# Editing a helical minibinder against a Desulfosarcina response regulatory domain

The target was a response regulatory domain-containing protein from Desulfosarcina, and the sequence used may represent just one domain of it.

Target sequence: MTKPYHLLIADKNPHIRNFLKREFTASGYIVHLAETGKELLNITYGPTPLDLLIIDPDFPDADESYLTKKLQNRMPQLPVVLHTLNTELDTGFPPLRVAQLIEKDGSSVENLKQAVAKMLAALVP

Starting binder, a 72-residue minibinder: MSEEEFDRELAEFMLEEFYRYAKRLYEDKGIPIGSPRFLKLLKKYLKQFFAFWENIRKEFKEELRRRRRRRR

A model of the two together, with the target as the first chain:
Amino acid sequence: MTKPYHLLIADKNPHIRNFLKREFTASGYIVHLAETGKELLNITYGPTPLDLLIIDPDFPDADESYLTKKLQNRMPQLPVVLHTLNTELDTGFPPLRVAQLIEKDGSSVENLKQAVAKMLAALVP
Amino acid sequence: MSEEEFDRELAEFMLEEFYRYAKRLYEDKGIPIGSPRFLKLLKKYLKQFFAFWENIRKEFKEELRRRRRRRR
Repeated sequence: MTKPYHLLIADKNPHIRNFLKREFTASGYIVHLAETGKELLNITYGPTPLDLLIIDPDFPDADESYLTKKLQNRMPQLPVVLHTLNTELDTGFPPLRVAQLIEKDGSSVENLKQAVAKMLAALVP
Repeated sequence: MSEEEFDRELAEFMLEEFYRYAKRLYEDKGIPIGSPRFLKLLKKYLKQFFAFWENIRKEFKEELRRRRRRRR
């Protein structure tokens, strides 16, 4: 039980990645980063142990349907939290198994922390 | 990186994100440019953007203060 969870944070903006890494590392998580859709897929299909993905799917190098398909085919499927700027528009990123949507706003980091903790707790029988 | 450089990068990113969001409203959702709904959604997007990015900017300024203390 004392083994820390591994998070992957995928966002094209380096300031967002660095900010979230600092926040989640301070909360006791091991944080991995992806800056492109290609890097995201390489890490998720590679040997790195991962427990949850936080993603803004708006990557210039990959369309969202392609990313969703590859993530759905991963075994085991990775829990996903979507972290986007506006949820009133359909972003075109289809729902994945165990997905939660958090809007980027002034309180979103606390909402992200709560969502991550809740989703990881649900994985432990 | 200086505070001015950080703010410039933030502004450039904001312009790119705002442009893409506006294009999705018009091209993907068919919301006419200049309609009350178009303007309402852009205003909400802009408010959300600034609220989120103020947290990022605050953390950058704190990191700069920490680096300056270490150099002394």

The site on the target combined helical residues, including H15, I16, F19 and R22, with strand residues H83 and E103 and loops bearing K12, D58, L85 to L89 and K104 to G106. The binder lay across it with two helices. All structures and binding outcomes described here were computed, not measured in an assay. Each round edited the reference, meaning the best design so far, and was compared with it.

Round 1. E9D, in the binder's first helix, left predicted affinity about the same. E9 had formed a hydrogen bond with target H15. Aspartate offers the same carboxylate on a shorter chain, but the variant could not be placed reliably, so the fate of that bond was unknown. The starting design remained the reference.

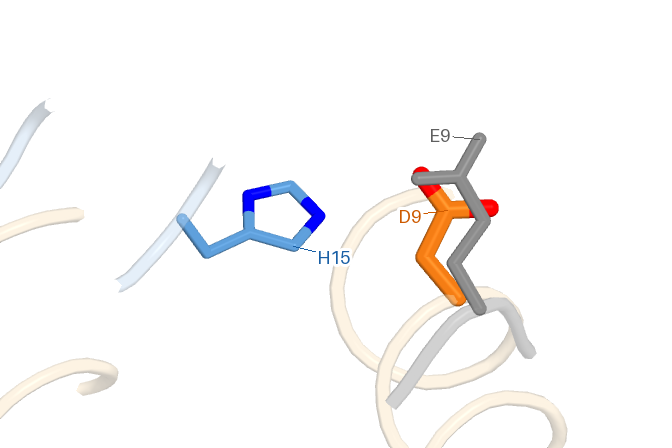
Binder edit E9D beside target H15, with the old side chain in gray, the new one in orange and target residues in blue. Throughout, dashed lines are the polar contacts of just the one model drawn; the text goes by what most predictions agree on, which may be fewer bonds.

Round 2. With E59R, in the second helix, predicted affinity hardly moved, and the edit was not kept. E59 had rested against target F19 and R22, forming a salt bridge with R22 while lying near the similarly charged E23. Reversing the charge might have traded one attraction for another, although the modelled complex was too uncertain to confirm this.

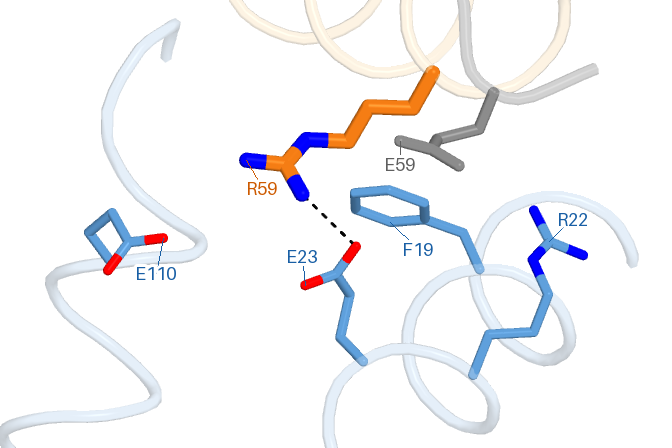
Binder edit E59R with target F19, R22, E23 and E110.

Round 3. K29R, in the first helix, made no appreciable difference to predicted affinity and was set aside. K29 had leaned on target L89. Lysine and arginine both have a nonpolar stem and a positive tip, so either might serve beside a leucine, but no dependable placement emerged for the variant.

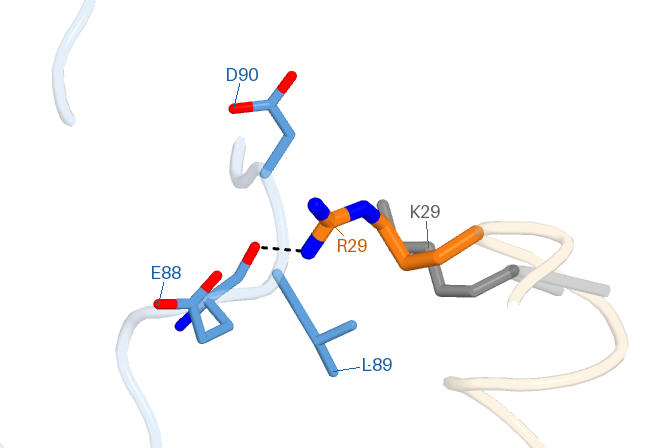
Binder edit K29R with target E88, L89 and D90.

Round 4. Predicted affinity was lower with I56L, in the second helix, and isoleucine stayed. I56 had fitted against target H15 and F19. Leucine is about the same size but branches farther from the backbone, which suggested that shape mattered here. The variant's position on the target was too doubtful to test that idea.

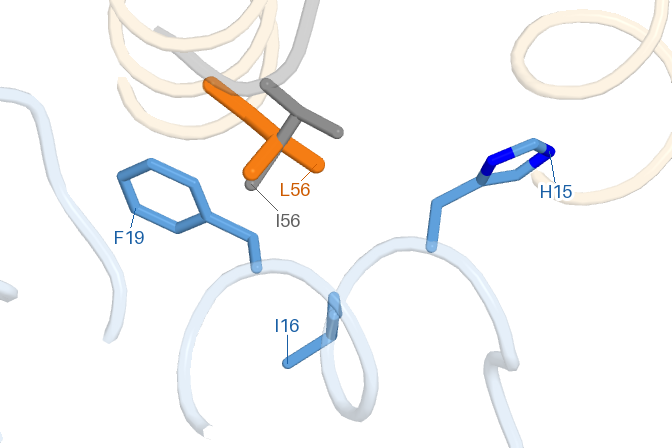
Binder edit I56L with target H15, I16 and F19.

Round 5. F13Y, in the first helix, gave essentially unchanged predicted affinity and was not adopted. F13 had lain against target K12 and N13. Such polar neighbours could plausibly tolerate an added hydroxyl, though there was no trustworthy model of where it went.

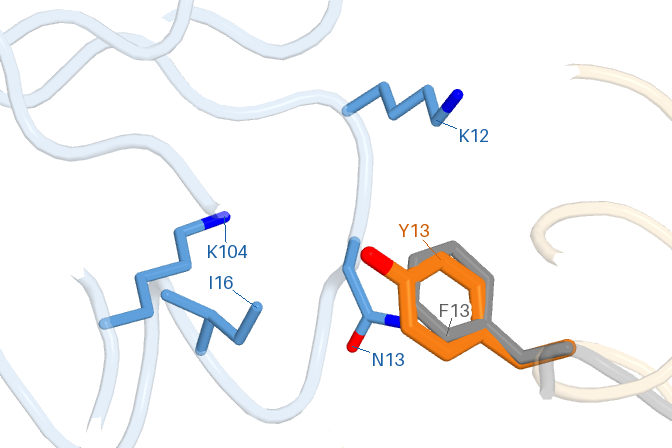
Binder edit F13Y with target K12, N13, I16 and K104.

Round 6. F52Y, in the second helix, lowered predicted affinity and was discarded. F52 had nestled among target I16, H83, K104 and D105. In such close surroundings a hydroxyl may lack room, or shed water without finding a partner. This remained an inference, since the variant's binding geometry was unresolved.

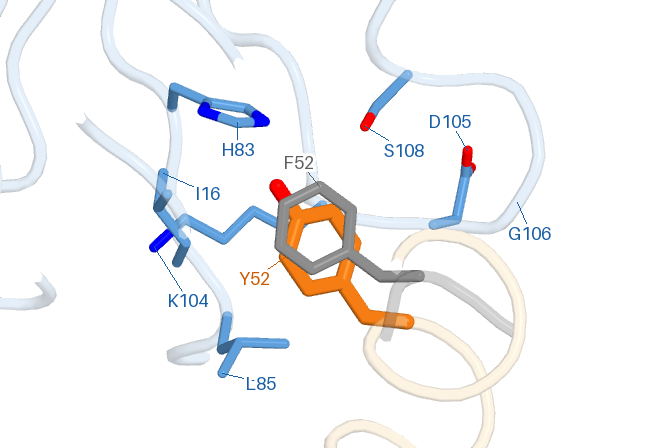
Binder edit F52Y with target I16, H83, L85, K104, D105, G106 and S108.

Round 7. E9R, in the first helix, also gave lower predicted affinity, leaving the reference as it was. Arginine removed the carboxylate that had hydrogen-bonded to target H15 and put a long, positive side chain in its place. No reliable complex was obtained, but the tolerance of aspartate in round 1 suggested that an acid suited this position better.

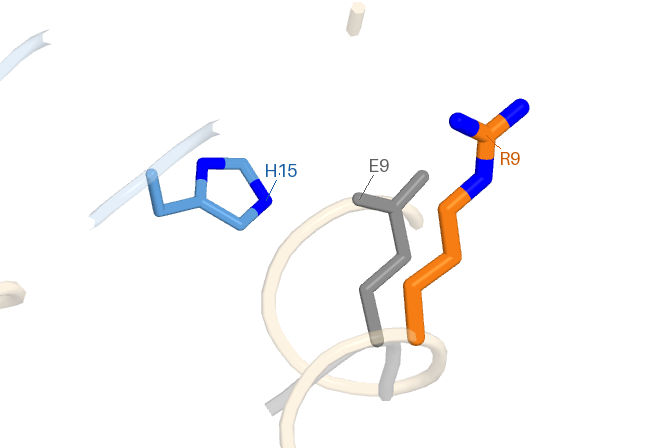
Binder edit E9R near target H15, with the variant laid onto the earlier design's pose.

Round 8. After Q48S, in the second helix, predicted affinity was much as before, and the edit was dropped. Q48 had made a hydrogen bond to target E103, whereas the small serine only grazed L85, E103, K104 and D105. Elsewhere, binder N55 gained packing against target G106, and binder Y21 lost its packing against target N86. The glutamine's bond appeared dispensable, or its loss was offset.

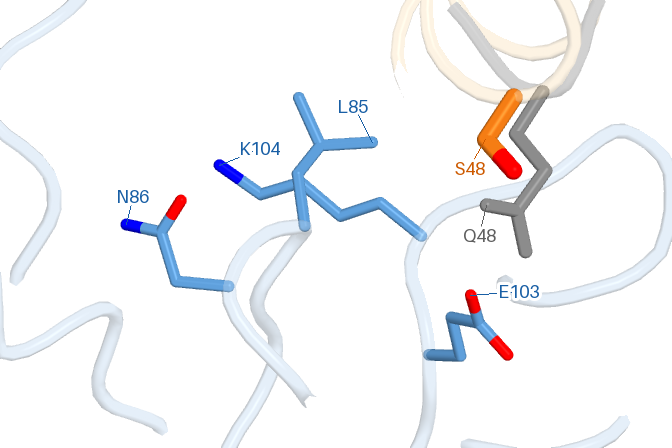
Binder edit Q48S with target L85, N86, E103 and K104.

Round 9. Y45F, in the second helix, was neutral for predicted affinity and was not carried forward. Both rings lay against target L85, which suggested that the nonpolar ring made the contact and the hydroxyl added little. Binder I56 also came to touch target I16, with no evident benefit.

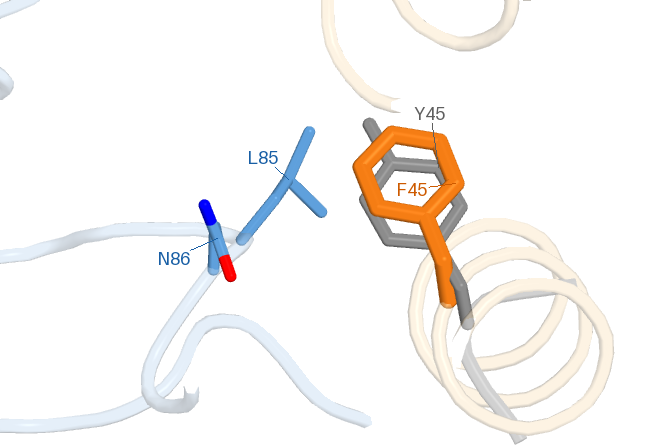
Binder edit Y45F with target L85 and N86.

Round 10. Predicted affinity was higher with Q48N, in the second helix, and this variant became the reference. Asparagine kept the hydrogen bond to target E103 and added contact with D105. The shorter amide may have fitted more snugly than glutamine while retaining a reach that serine lacked. Binder I56 again met target I16, but that contact had brought no gain in round 9.

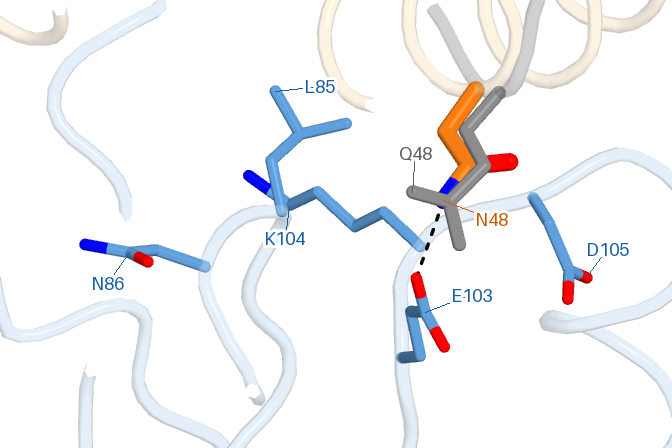
Binder edit Q48N with target L85, N86, E103, K104 and D105.

Round 11. F52W, in the second helix, made predicted affinity far lower and was rejected. The space that F52 occupied among target I16, H83, K104 and D105 was probably too small for tryptophan's double ring. That reading agreed with the earlier tyrosine result, although this variant also lacked a credible bound structure.

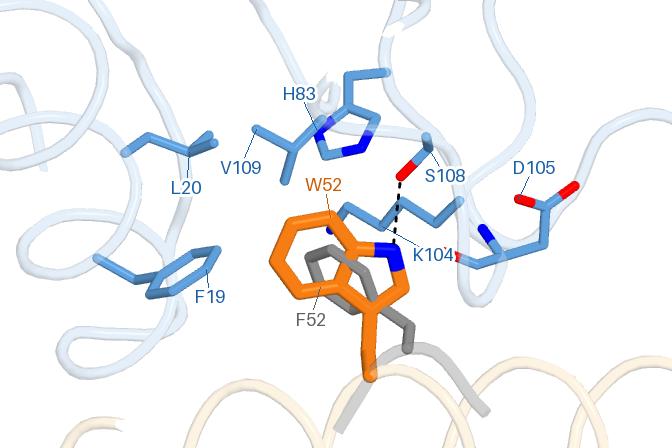
Binder edit F52W with target F19, L20, H83, K104, D105, S108 and V109.

Round 12. E17Y, in the first helix, led to lower predicted affinity, so glutamate was retained. E17 had formed a salt bridge with target K12, despite lying near the negative D58. Tyrosine still touched K12 but could not pair with its charge, and binder W53 lost contact with target N13 and I16. Either loss may have contributed.

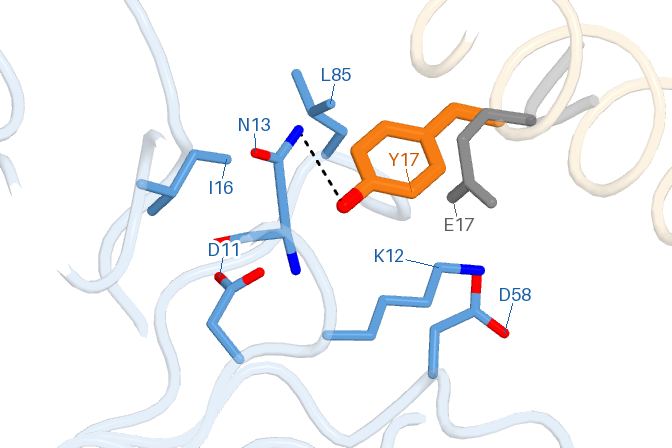
Binder edit E17Y with target D11, K12, N13, I16, D58 and L85.

Round 13. F52Y, now made alongside N48 in the second helix, again lowered predicted affinity and was not kept. This time the tyrosine could be placed, and it met the same target residues as phenylalanine: I16, H83, K104 and D105. Binder L25 lost contact with target L89. The local contacts did not explain the decline, though a poorly accommodated hydroxyl remained plausible.

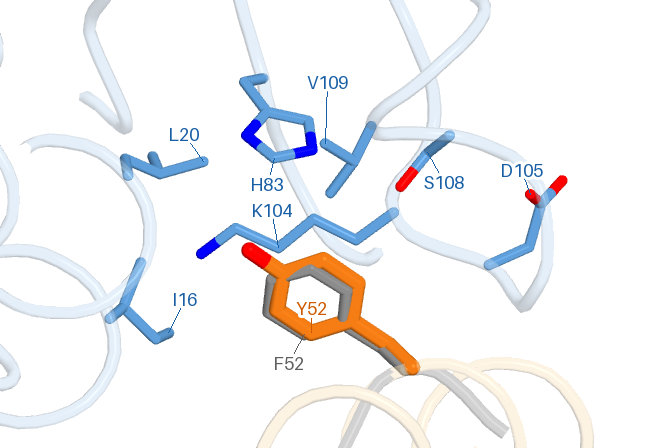
Binder edit F52Y with target I16, L20, H83, K104, D105, S108 and V109.

Round 14. E59D, in the second helix, gave higher predicted affinity and joined N48 in the reference. Aspartate preserved the contact with target F19 and the salt bridge to R22, but no longer packed against R22 and lay near the negative E23. These changes did not account for the gain. A shorter side chain may have settled more easily here than glutamate or arginine, both long and flexible.

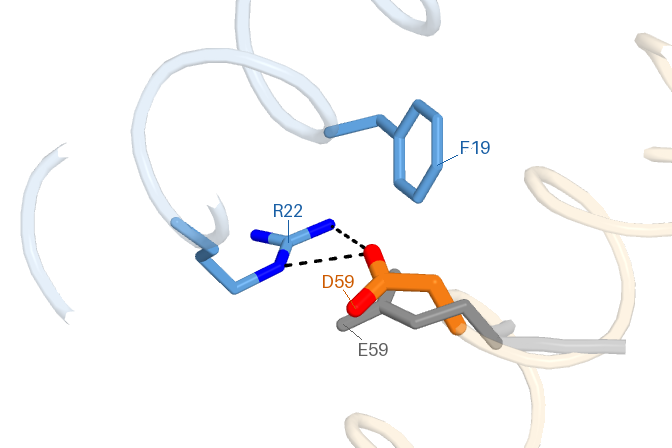
Binder edit E59D with target F19 and R22.

Round 15. With E17D, in the first helix, predicted affinity was lower, and the reference stood. Aspartate kept the salt bridge to target K12 and remained near D58. However, binder W53 lost contact with target N13, H15 and I16, and binder R66 approached the similarly positive target R22, while binder F52 gained contact with target F19. Both replacements of E17 had thus disturbed W53, suggesting that glutamate's length as well as its charge helped to seat the binder.

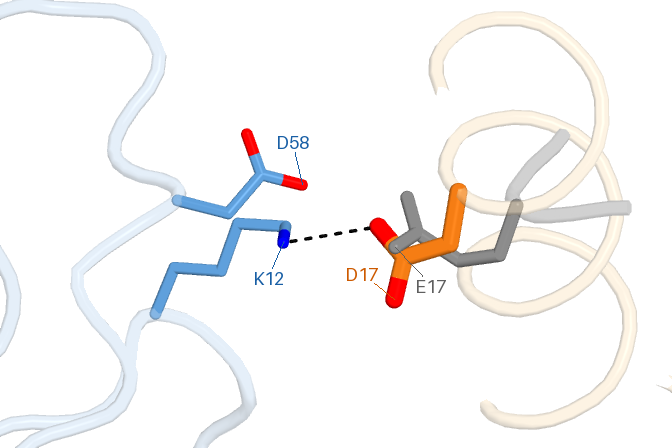
Binder edit E17D with target K12 and D58.

Round 16. F49Q, in the second helix, resulted in lower predicted affinity and was left behind. Glutamine touched target L85 as F49 had, but a polar amide was probably a poorer partner for leucine. The interface also shifted: binder F13 exchanged target K12 for P14, and binder W53 left target H15. Binder E17 drew away from target D58, while binder E63 and R66 neared target R22, so the cost could not be assigned to one contact.

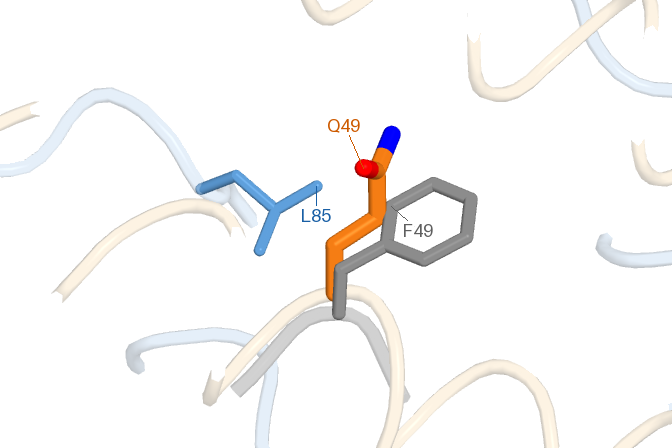
Binder edit F49Q with target L85.

Round 17. Predicted affinity was higher with I56V, in the second helix, and the edit entered the reference. Valine kept the contacts with target H15 and F19 but gave up I16. Meanwhile binder F52 reached target F19, and binder E63 met target R22. Valine branches next to the backbone like isoleucine but is smaller, so it may have let the helix settle closer, which the equally bulky leucine would not have allowed.

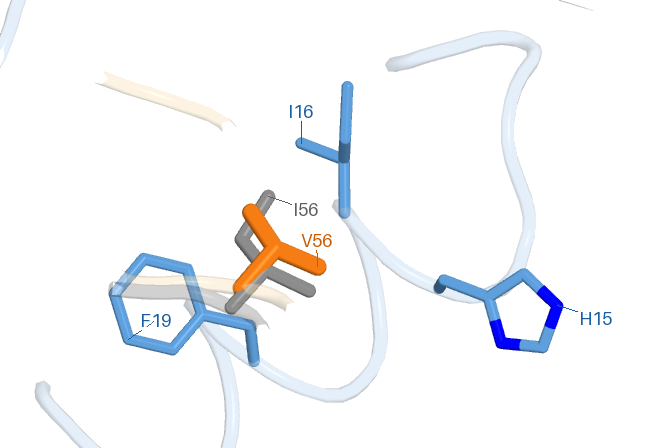
Binder edit I56V with target H15, I16 and F19.

The best design overall carried Q48N+E59D+I56V. Its predicted affinity was far higher than that of the starting binder, and its interface was modelled with confidence. Each retained edit shortened a second-helix side chain by one carbon while preserving its chemical character.

Final binder sequence: MSEEEFDRELAEFMLEEFYRYAKRLYEDKGIPIGSPRFLKLLKKYLKNFFAFWENVRKDFKEELRRRRRRRR

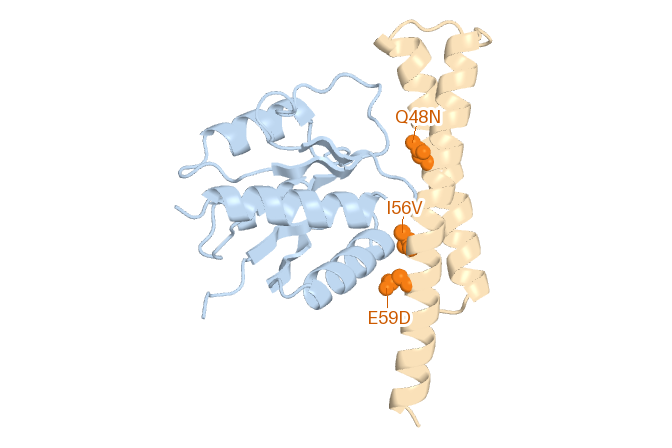
The whole final complex, with the target in pale blue, the binder in pale orange and the side chains that differ from the start as orange spheres.

For this target, the predictions favored phenylalanine at binder position 52, set among target I16, F19, H83, K104 and D105. Around it they favored compact side chains: asparagine at 48 to bond with target E103, valine at 56 against target H15 and F19, and aspartate at 59 to pair with target R22. They also favored phenylalanine at 49 against target L85 and a full-length glutamate at 17 for target K12. Binder W53 was never edited, but predicted affinity was lower whenever it was seen to lose contact with target N13, H15 or I16.

There was more latitude at binder positions 13 and 45, which accepted phenylalanine or tyrosine, at 29, which accepted lysine or arginine, and at 9, which accepted either acid. The predictions argued against tyrosine and especially tryptophan at 52, leucine at 56, glutamine at 49, arginine at 9, and tyrosine or aspartate at 17.